# Side-chain requirements of a minibinder against indolepyruvate oxidoreductase subunit beta

The surface covered by the binder comprises an exposed strand, a neighbouring helix with a glycine-rich loop at its start, and a nearby patch of basic residues. It belongs to indolepyruvate oxidoreductase subunit beta from the Terrabacteria group. The 68-residue minibinder pairs its first strand with the target strand and sets the acidic end of its first helix against the loop.

Target sequence: MKSDVTETGDNAEDTVNVLMAGVGGQGIITASAVLAQAALEAGYDVKKSEIHGMSQRGGSVESHVRLRRGRVHSPIIPWGRADLTVGLEMLEALRSAHWVRPGGTMLVDDRKIHPSTIASGAFEYPQDCLERLAKHDFELIVVNAFTIAVELGEYRAANTVMLGAMSQLLPIPAEAWQSAMRRIIKHQRLQVNLEAFAAGQEQVYSCQNR

Starting binder sequence: GNYTVRLLMSIDSDGDIIYDVRIEVEPSDDLDELIAMVIQINEDDDVDVEHVSSYVKGTNFFIKLRAI

Structure prediction before any mutation:
């Protein structure tokens, strides 16, 4: 038998890096859990890590989800190496723009959540977040996910609309997403979240159709 | 104080979602208040959790939560 000092772990270039960014209380923990579970059911190894900001509870939140057919060795995305960054709020999306790798994608909900400093009148919420995002050297996809969720009767499902949009950009089949939602989303909200997911899928053409 | 809260998600052999939380702490920090804070962070995201265990190692406080 050939003895080779190389351990297994040809892992670098086939890892998919997804960053989710937003404000505490937007359901990022639930949404990233659905993503992680769906990837596991599709046969990927997955690591998920969430970082909550140092200066306040309910502030900026980022969730790192990494998936790979082999093994994921670190739960933290290397800086500037996100294949997909998902912004659940426009200012947080803008703050996260530099995570996106060259040629990567940003998916953003055109939703405003005013931080406390803007609410006090010290600053105005920037009126040009989407314009500034569009100037970056990545693909920008804008979804009105909060509006769609409100129209469906459940504003808390905005993150699930974004999951539906994400599903068109990731190599995870639709049945894995649906199974993950049934497992993780509270029973009384499941049906409206399945509808939100389907509405999100309609906002983005799949990578095979682009 | 100000904290960086790291949550690592896994799924155990029973299919339960587990959050392993790490917080860098100082000797003066109230550990029970930190547990309550981390539970609230999850509940603010509509995730009900129960505290399973916790311990201090070095400058880190480790908290294990289970989604319910």
């Amino acid at each position: 038998m050939k003895s080779d000092v190389t351990e297994t772990g040809d892992n670098a270039e086939d890892t998919v890096n997804v960053l989710m960014a937003g404000v505490g209380g937007q359901g990022i923990i639930t949404a990233s859990a659905v993503l992680a579970q769906a990837a596991l059911e599709a046969g990927y190894d997955v690591k998920k890590s969430e970082i909550h900001g140092m200066s306040q509870r309910g502030g900026s939140v980022e969730s790192h989800v990494r998936l790979r057919r082999g093994r994921v060795h670190s739960p933290i995305i290397p800086w500037g190496r996100a294949d997909l960054t998902v912004g659940l709020e426009m200012l947080e999306a803008l703050r996260s723009a530099h995570w996106v790798r060259p040629g990567g994608t940003m998916l953003v909900d055109d939703r405003k959540i005013h931080p406390s400093t803007i609410a006090s009148g010290a600053f105005e919420y920037p009126q040009d977040c989407l314009e500034r995002l569009a100037k970056h050297d990545f693909e920008l996809i804008v979804v009105n996910a909060f509006t769609i969720a409100v129209e469906l009767g459940e504003y808390r499902a905005a993150n699930t609309v974004m999951l539906g949009a994400m599903s068109q950009l990731l190599p995870i089949p639709a049945e894995a997403w649906q199974s993950a939602m049934r497992r993780i989303i509270k029973h009384q909200r499941l049906q409206v979240n399945l509808e939100a997911f389907a509405a999100g899928q309609e906002q983005v053409y799949s990578c095979q159709n682009r | 104080g100000n904290y960086t809260v790291r949550l690592l998600m896994s799924i155990d052999s029973d299919g339960d979602i587990i959050y392993d939380v790490r917080i860098e702490v100082e000797p003066s920090d109230d550990l029970d208040e930190l547990i309550a804070m981390v539970i609230q962070i999850n509940e603010d995201d509509d995730v009900d959790v129960e505290h399973v265990s916790s311990y201090v190692k070095g400058t880190n406080f480790f908290i294990k939560l289970r989604a319910i």

Every structure and every effect on binding described here comes from computation, not from experiment. Each candidate carries one or more binder mutations and is compared with the parent sequence, meaning the best design up to that point.

## 1. L8H

The L8H candidate, built from the starting sequence, is predicted to bind about as well as its parent. Binder L8, on the first strand, rests against target P75, whereas histidine hydrogen-bonds to the backbone of target K48. The new bond may offset the lost packing. The mutation is not retained.

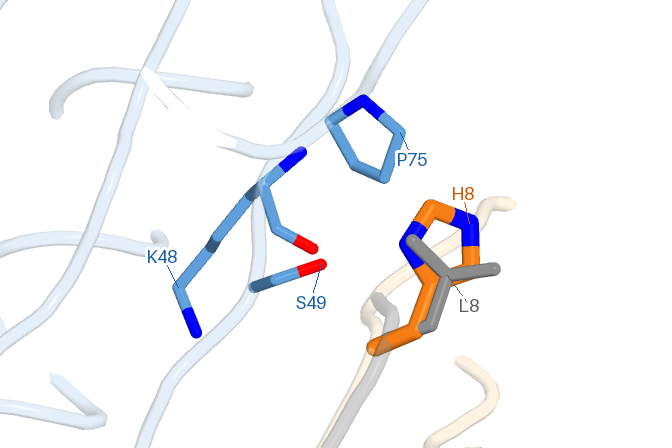
L8H is shown with target K48, S49 and P75, with the old side chain in gray, the new one in orange and target residues in blue. Dashes in these pictures mark polar contacts in a single prediction; the text counts only contacts that most of the models share.

## 2. R6L

Introducing R6L leaves predicted binding essentially intact. Binder R6 lies against target I51, while leucine only grazes target S49, E50, I51 and I76. The arginine's charge and packing therefore seem to contribute little, and the parent sequence stands.

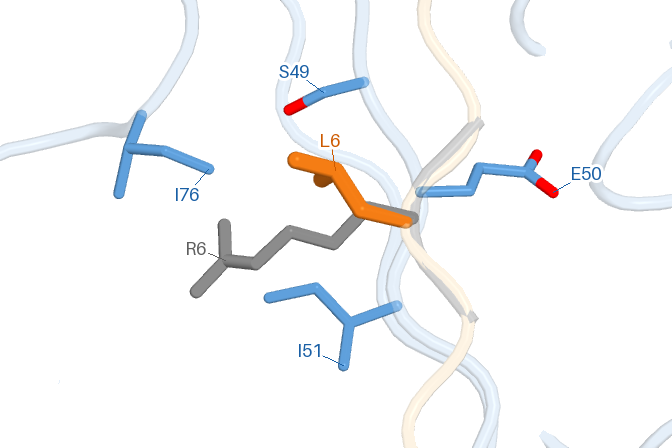
R6L is shown with target S49, E50, I51 and I76.

## 3. L7M

Computed affinity following L7M turns out much higher. Methionine keeps the backbone hydrogen bond to target E50 and also reaches target I29 on the helix. Its longer, unbranched side chain probably covers nonpolar surface that leucine leaves open in this design. The candidate becomes the parent sequence.

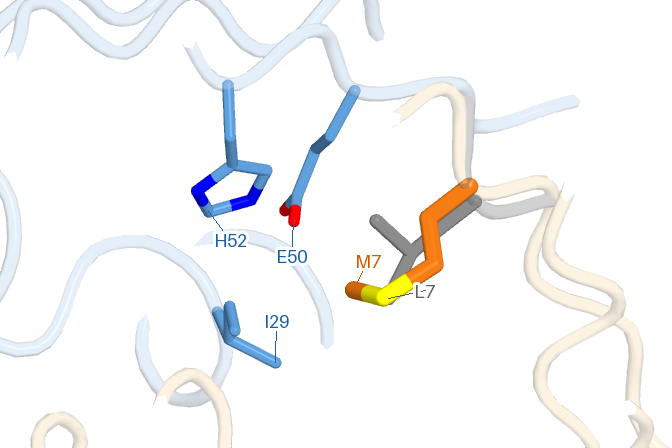
L7M is shown with target I29, E50 and H52.

## 4. M9W

For M9W, the modelled result is a gain in binding over the parent sequence. Binder M9 contacts target A33 and K48. Tryptophan exchanges target A33 for A36 and L40, while preserving both packing and backbone pairing with target K48. The broad indole ring plausibly fills the space between the target's helix and strand more fully. M9W is carried forward.

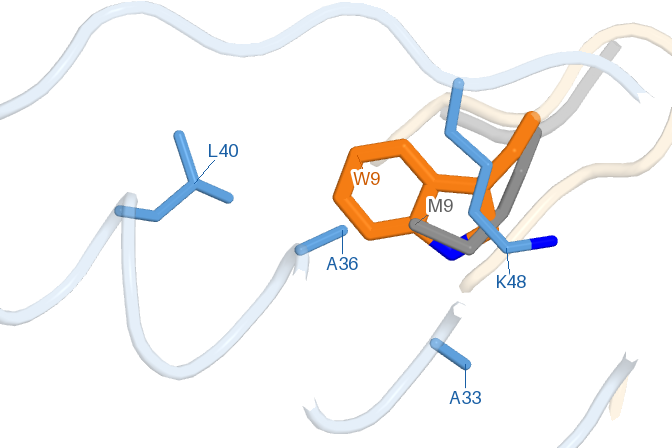
M9W is shown with target A33, A36, L40 and K48.

## 5. V5H

If V5H is introduced, binding is predicted to suffer. Histidine retains valine's backbone pairing with target H52, adds a hydrogen bond to that residue's backbone, and lies against target H52 and M54. Elsewhere, some contacts form, while binder N2 loses target M54 and binder M37 loses target S55. The contacts do not readily explain the decline, although valine's preference for strands may matter. V5 stays.

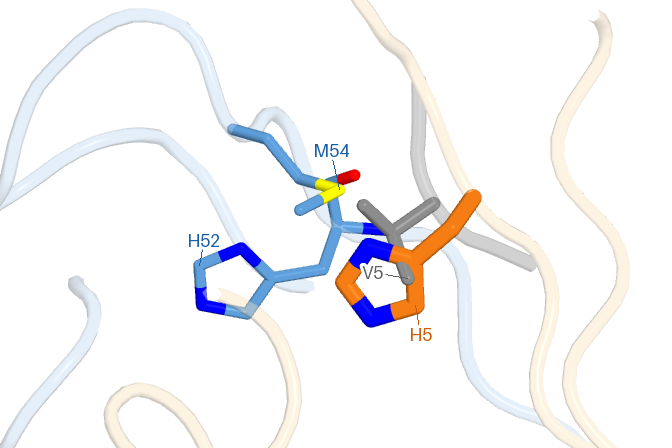
V5H is shown with target H52 and M54.

## 6. D45M

Built from the parent sequence, the D45M candidate is computed to be a far weaker binder. Binder D45 hydrogen-bonds to the backbone of target G25, Q26, G27, I28 and I29, where the loop enters the helix. Such sites present backbone NH groups that suit a carboxylate, and methionine presumably cannot satisfy them. The variant cannot be placed reliably on the target, so its own contacts are uncertain. D45 is kept.

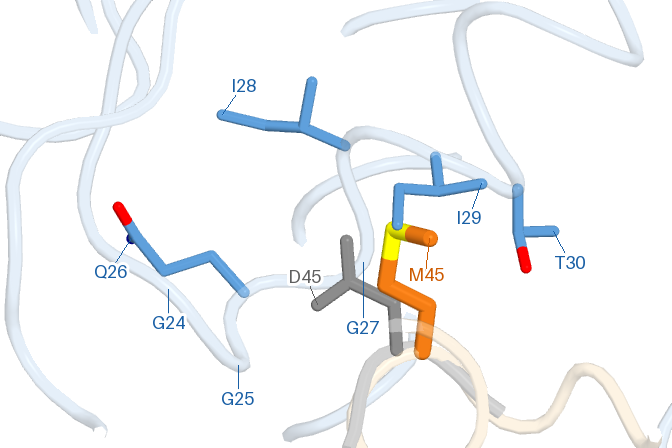
D45M is shown with target G24, G25, Q26, G27, I28, I29 and T30, with the variant superimposed on the parent's pose.

## 7. M7L, I41M, N42V and V47F

Introducing M7L, I41M, N42V and V47F together raises predicted binding. The return to leucine removes the contact between binder position 7 and target I29. However, binder V42 now sits against target I29, which asparagine only brushed. Binder M41 adds target M54 to the existing contact with target H52, and binder F47 extends beyond target I29 and T30 to I184.

Wider nonpolar coverage from the binder's helix and loop may compensate for the loss of M7, but this comparison cannot credit any single mutation. All four pass into the parent sequence.

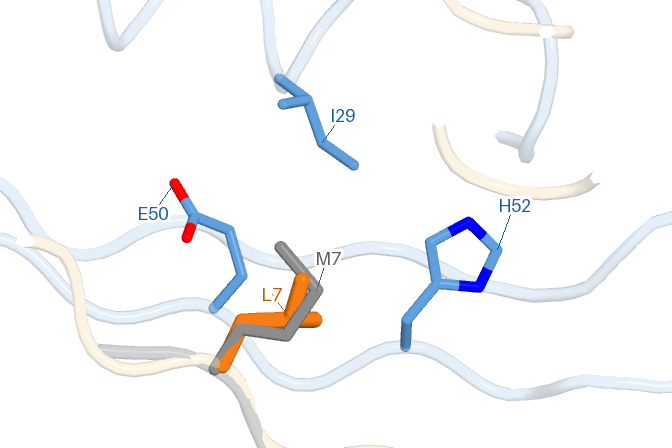
M7L is shown with target I29, E50 and H52.

## 8. L8Y

Expected affinity following L8Y is about the same. Tyrosine maintains leucine's contact with target P75 and adds target S49. The extra packing brings no evident benefit, which suggests a tolerant position. The parent sequence keeps L8.

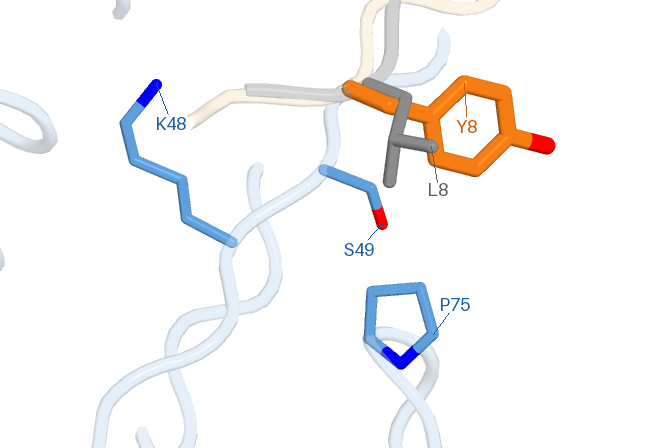
L8Y is shown with target K48, S49 and P75.

## 9. M41I

For the M41I reversion, the computed result is a loss of binding relative to the parent sequence. Both side chains contact target H52 and M54, but with isoleucine, binder V38 no longer meets target M54. Flexible methionine may let the binder helix settle more closely than beta-branched isoleucine does. This isolates a contribution from M41, which is retained.

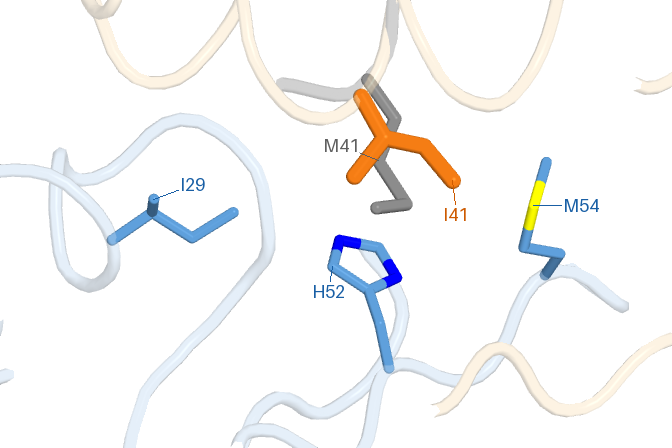
M41I is shown with target I29, H52 and M54.

## 10. L7I, L8R, I11M and D44N

If L7I, L8R, I11M and D44N are combined, the prediction is severely impaired binding. Binder I7 keeps the backbone pairing with target E50 but shifts its side-chain contact from that residue to target H52. Binder R8 still meets target P75, and positions 11 and 44 touch the target only lightly before and after.

Elsewhere, binder W9 loses target V46, and binder Y19 loses its hydrogen bond to target K48. Beta branching at position 7 might disturb these neighbours, but the mutations are not separated. None is adopted.

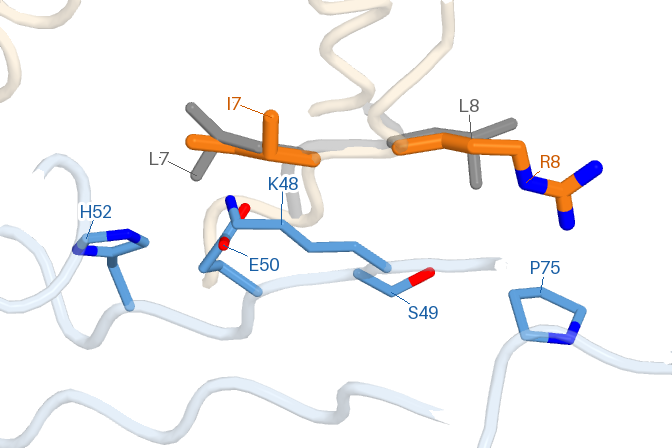
L7I and L8R are shown with target K48, S49, E50, H52 and P75.

## 11. R6Y, L7M, A36D and M41I

The candidate carrying R6Y, L7M, A36D and M41I is modelled as a weaker binder than its parent. Binder Y6 gains packing against target I51, binder M7 reaches target I29 and H52, and position 36 makes no lasting contact in either form. Target M54, however, loses its packing with binder positions 3, 37, 38 and 41.

The decline agrees with the effect of M41I alone, though the other mutations may contribute. M7 may also offer less now that binder V42 and F47 cover target I29. The parent sequence is unchanged.

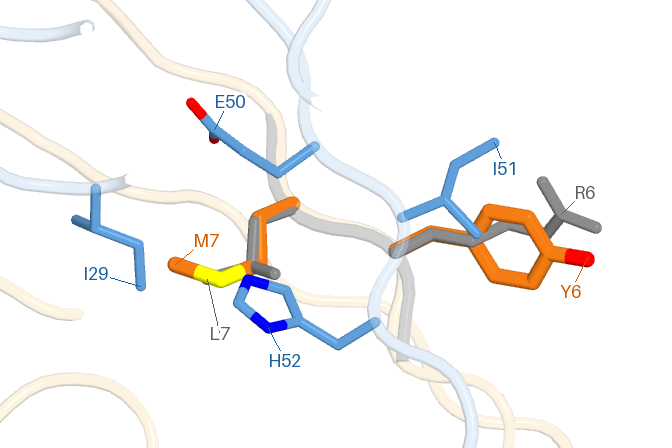
L7M and R6Y are shown with target I29, E50, I51 and H52.

## 12. V42F

Introducing V42F strengthens predicted binding. Both residues contact target I29, but the aromatic ring probably covers it more completely. Binder L7, I11 and D46 also gain packing against target H52, L40 and R189, respectively. In exchange, binder Y19 leaves target I29, and binder D46 loses a backbone hydrogen bond to target T30. The candidate becomes the parent sequence.

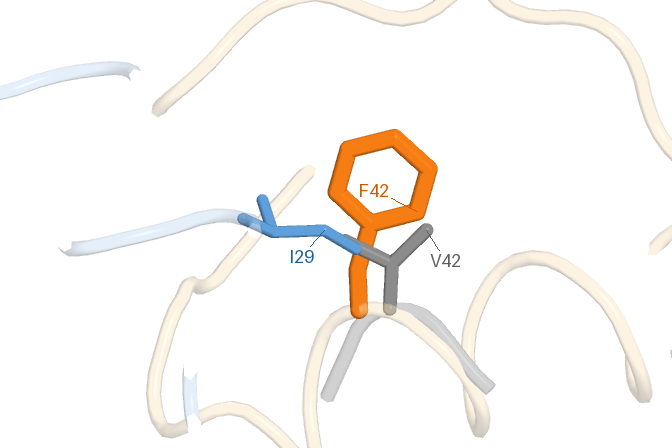
V42F is shown with target I29.

## 13. G1V, L8K, D44E and F47Y

Computed affinity following G1V, L8K, D44E and F47Y turns out lower. Binder positions 1 and 44 remain marginal to the interface, while K8 gives up leucine's contact with target P75. Binder Y47 meets target I29, T30, A33 and I184, just as phenylalanine does. A hydroxyl in that largely nonpolar site could be costly, as could the lost packing at position 8, but neither is tested alone. The candidate is set aside.

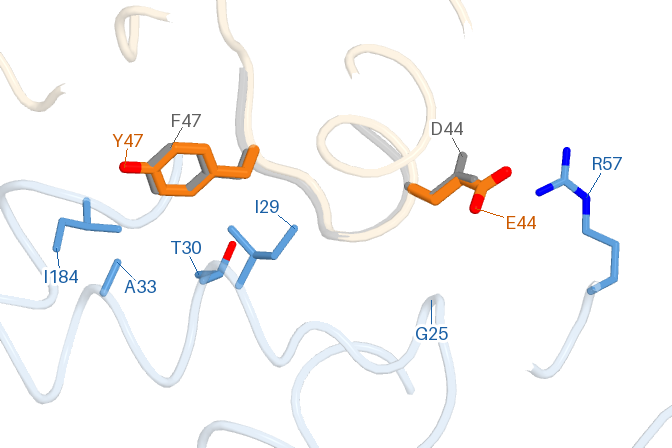
F47Y and D44E are shown with target G25, I29, T30, A33, R57 and I184.

## 14. L7H

For L7H, the predicted result is weaker binding than that of the parent sequence. Histidine preserves backbone pairing and packing with target E50 and adds a hydrogen bond to it. It gives up leucine's contact with target H52, and the bond between binder Y19 and target K48 disappears. The new polar interaction apparently does not repay these losses, and L7 stays.

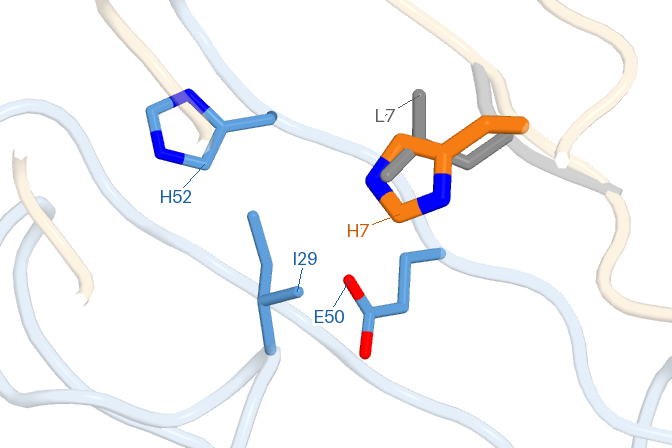
L7H is shown with target I29, E50 and H52.

## 15. Y19D

If Y19D is introduced, modelled binding falls sharply. Binder Y19 reaches from the second strand to hydrogen-bond with target K48. Aspartate, despite a charge that complements lysine, makes no stable target contact and is probably too short. Binder W9 also loses target V46, and binder Y3 and V38 lose packing against target M54, suggesting that the ring supports the surrounding interface. Y19 is kept.

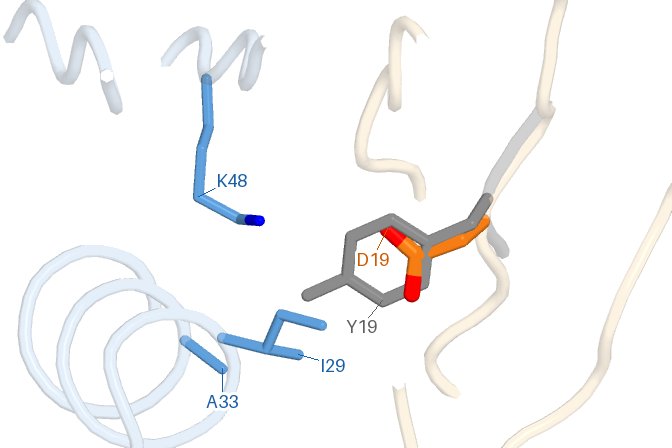
Y19D is shown with target I29, A33 and K48.

## 16. G15N

The G15N candidate is predicted to bind neither appreciably more nor less strongly than its parent. Glycine and asparagine both hydrogen-bond to target R183 through the binder backbone, which likely explains why the added side chain matters little. The mutation is not carried forward.

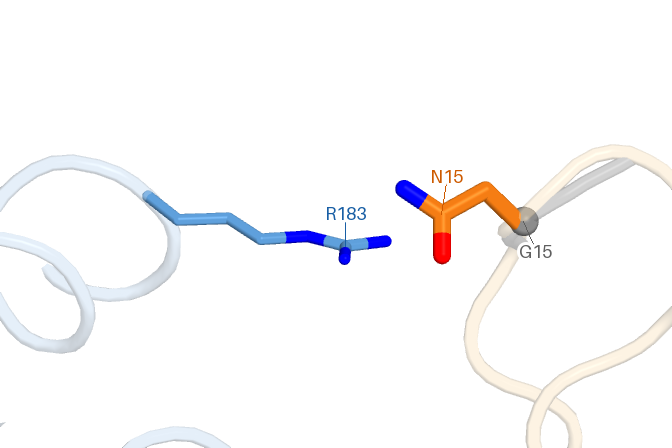
G15N is shown with target R183.

## 17. N2D

Introducing N2D leaves expected binding about level. Binder N2, in the N-terminal loop, skims target M54 and S55, while aspartate rests more closely against target S55. This peripheral contact appears to add little, and the parent sequence stands.

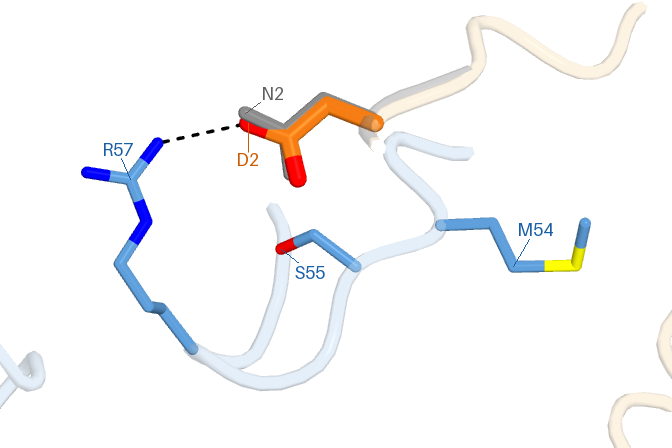
N2D is shown with target M54, S55 and R57.

## The best design and what the target favors

The best design is candidate 12, which differs from the start by M9W, I41M, N42F and V47F. It is predicted to bind far better than the starting sequence, and its interface is modelled with confidence.

Final binder sequence: GNYTVRLLWSIDSDGDIIYDVRIEVEPSDDLDELIAMVIQMFEDDDFDVEHVSSYVKGTNFFIKLRAI

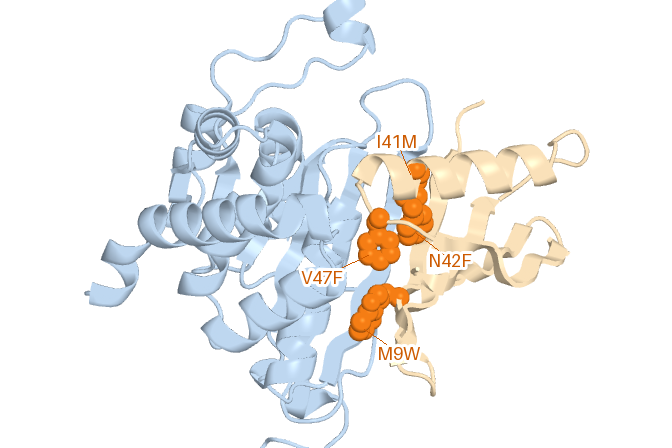
The final complex is shown with the target in pale blue, the binder in pale orange and the side chains that differ from the start as orange spheres.

The predictions favor a binder whose positions 3, 5, 7 and 9 pair through the backbone with target M54, H52, E50 and K48, respectively. They strongly favor aspartate at position 45, facing the backbone at the start of the target helix, and tyrosine at position 19, reaching target K48. Binder D46 forms salt bridges with target K186 and R189, and binder D48 with target K186, although neither is tested by mutation.

Around these polar contacts, the predictions favor large nonpolar side chains: tryptophan at 9 between the target's helix and strand, methionine at 41 beside target H52, and phenylalanine at 42 over target I29. Phenylalanine at 47 fits this pattern, but its benefit is not isolated. Position 7 suits leucine or methionine, with methionine's advantage seen only before positions 42 and 47 gain their new side chains.

Single mutations at binder positions 2, 6, 8 and 15 make little computed difference. The changes to avoid, according to the predictions, are replacing the carboxylate at 45 with a nonpolar chain, shortening 19 to aspartate, returning 41 to isoleucine, and placing histidine at 5 or 7, even though it adds a hydrogen bond there.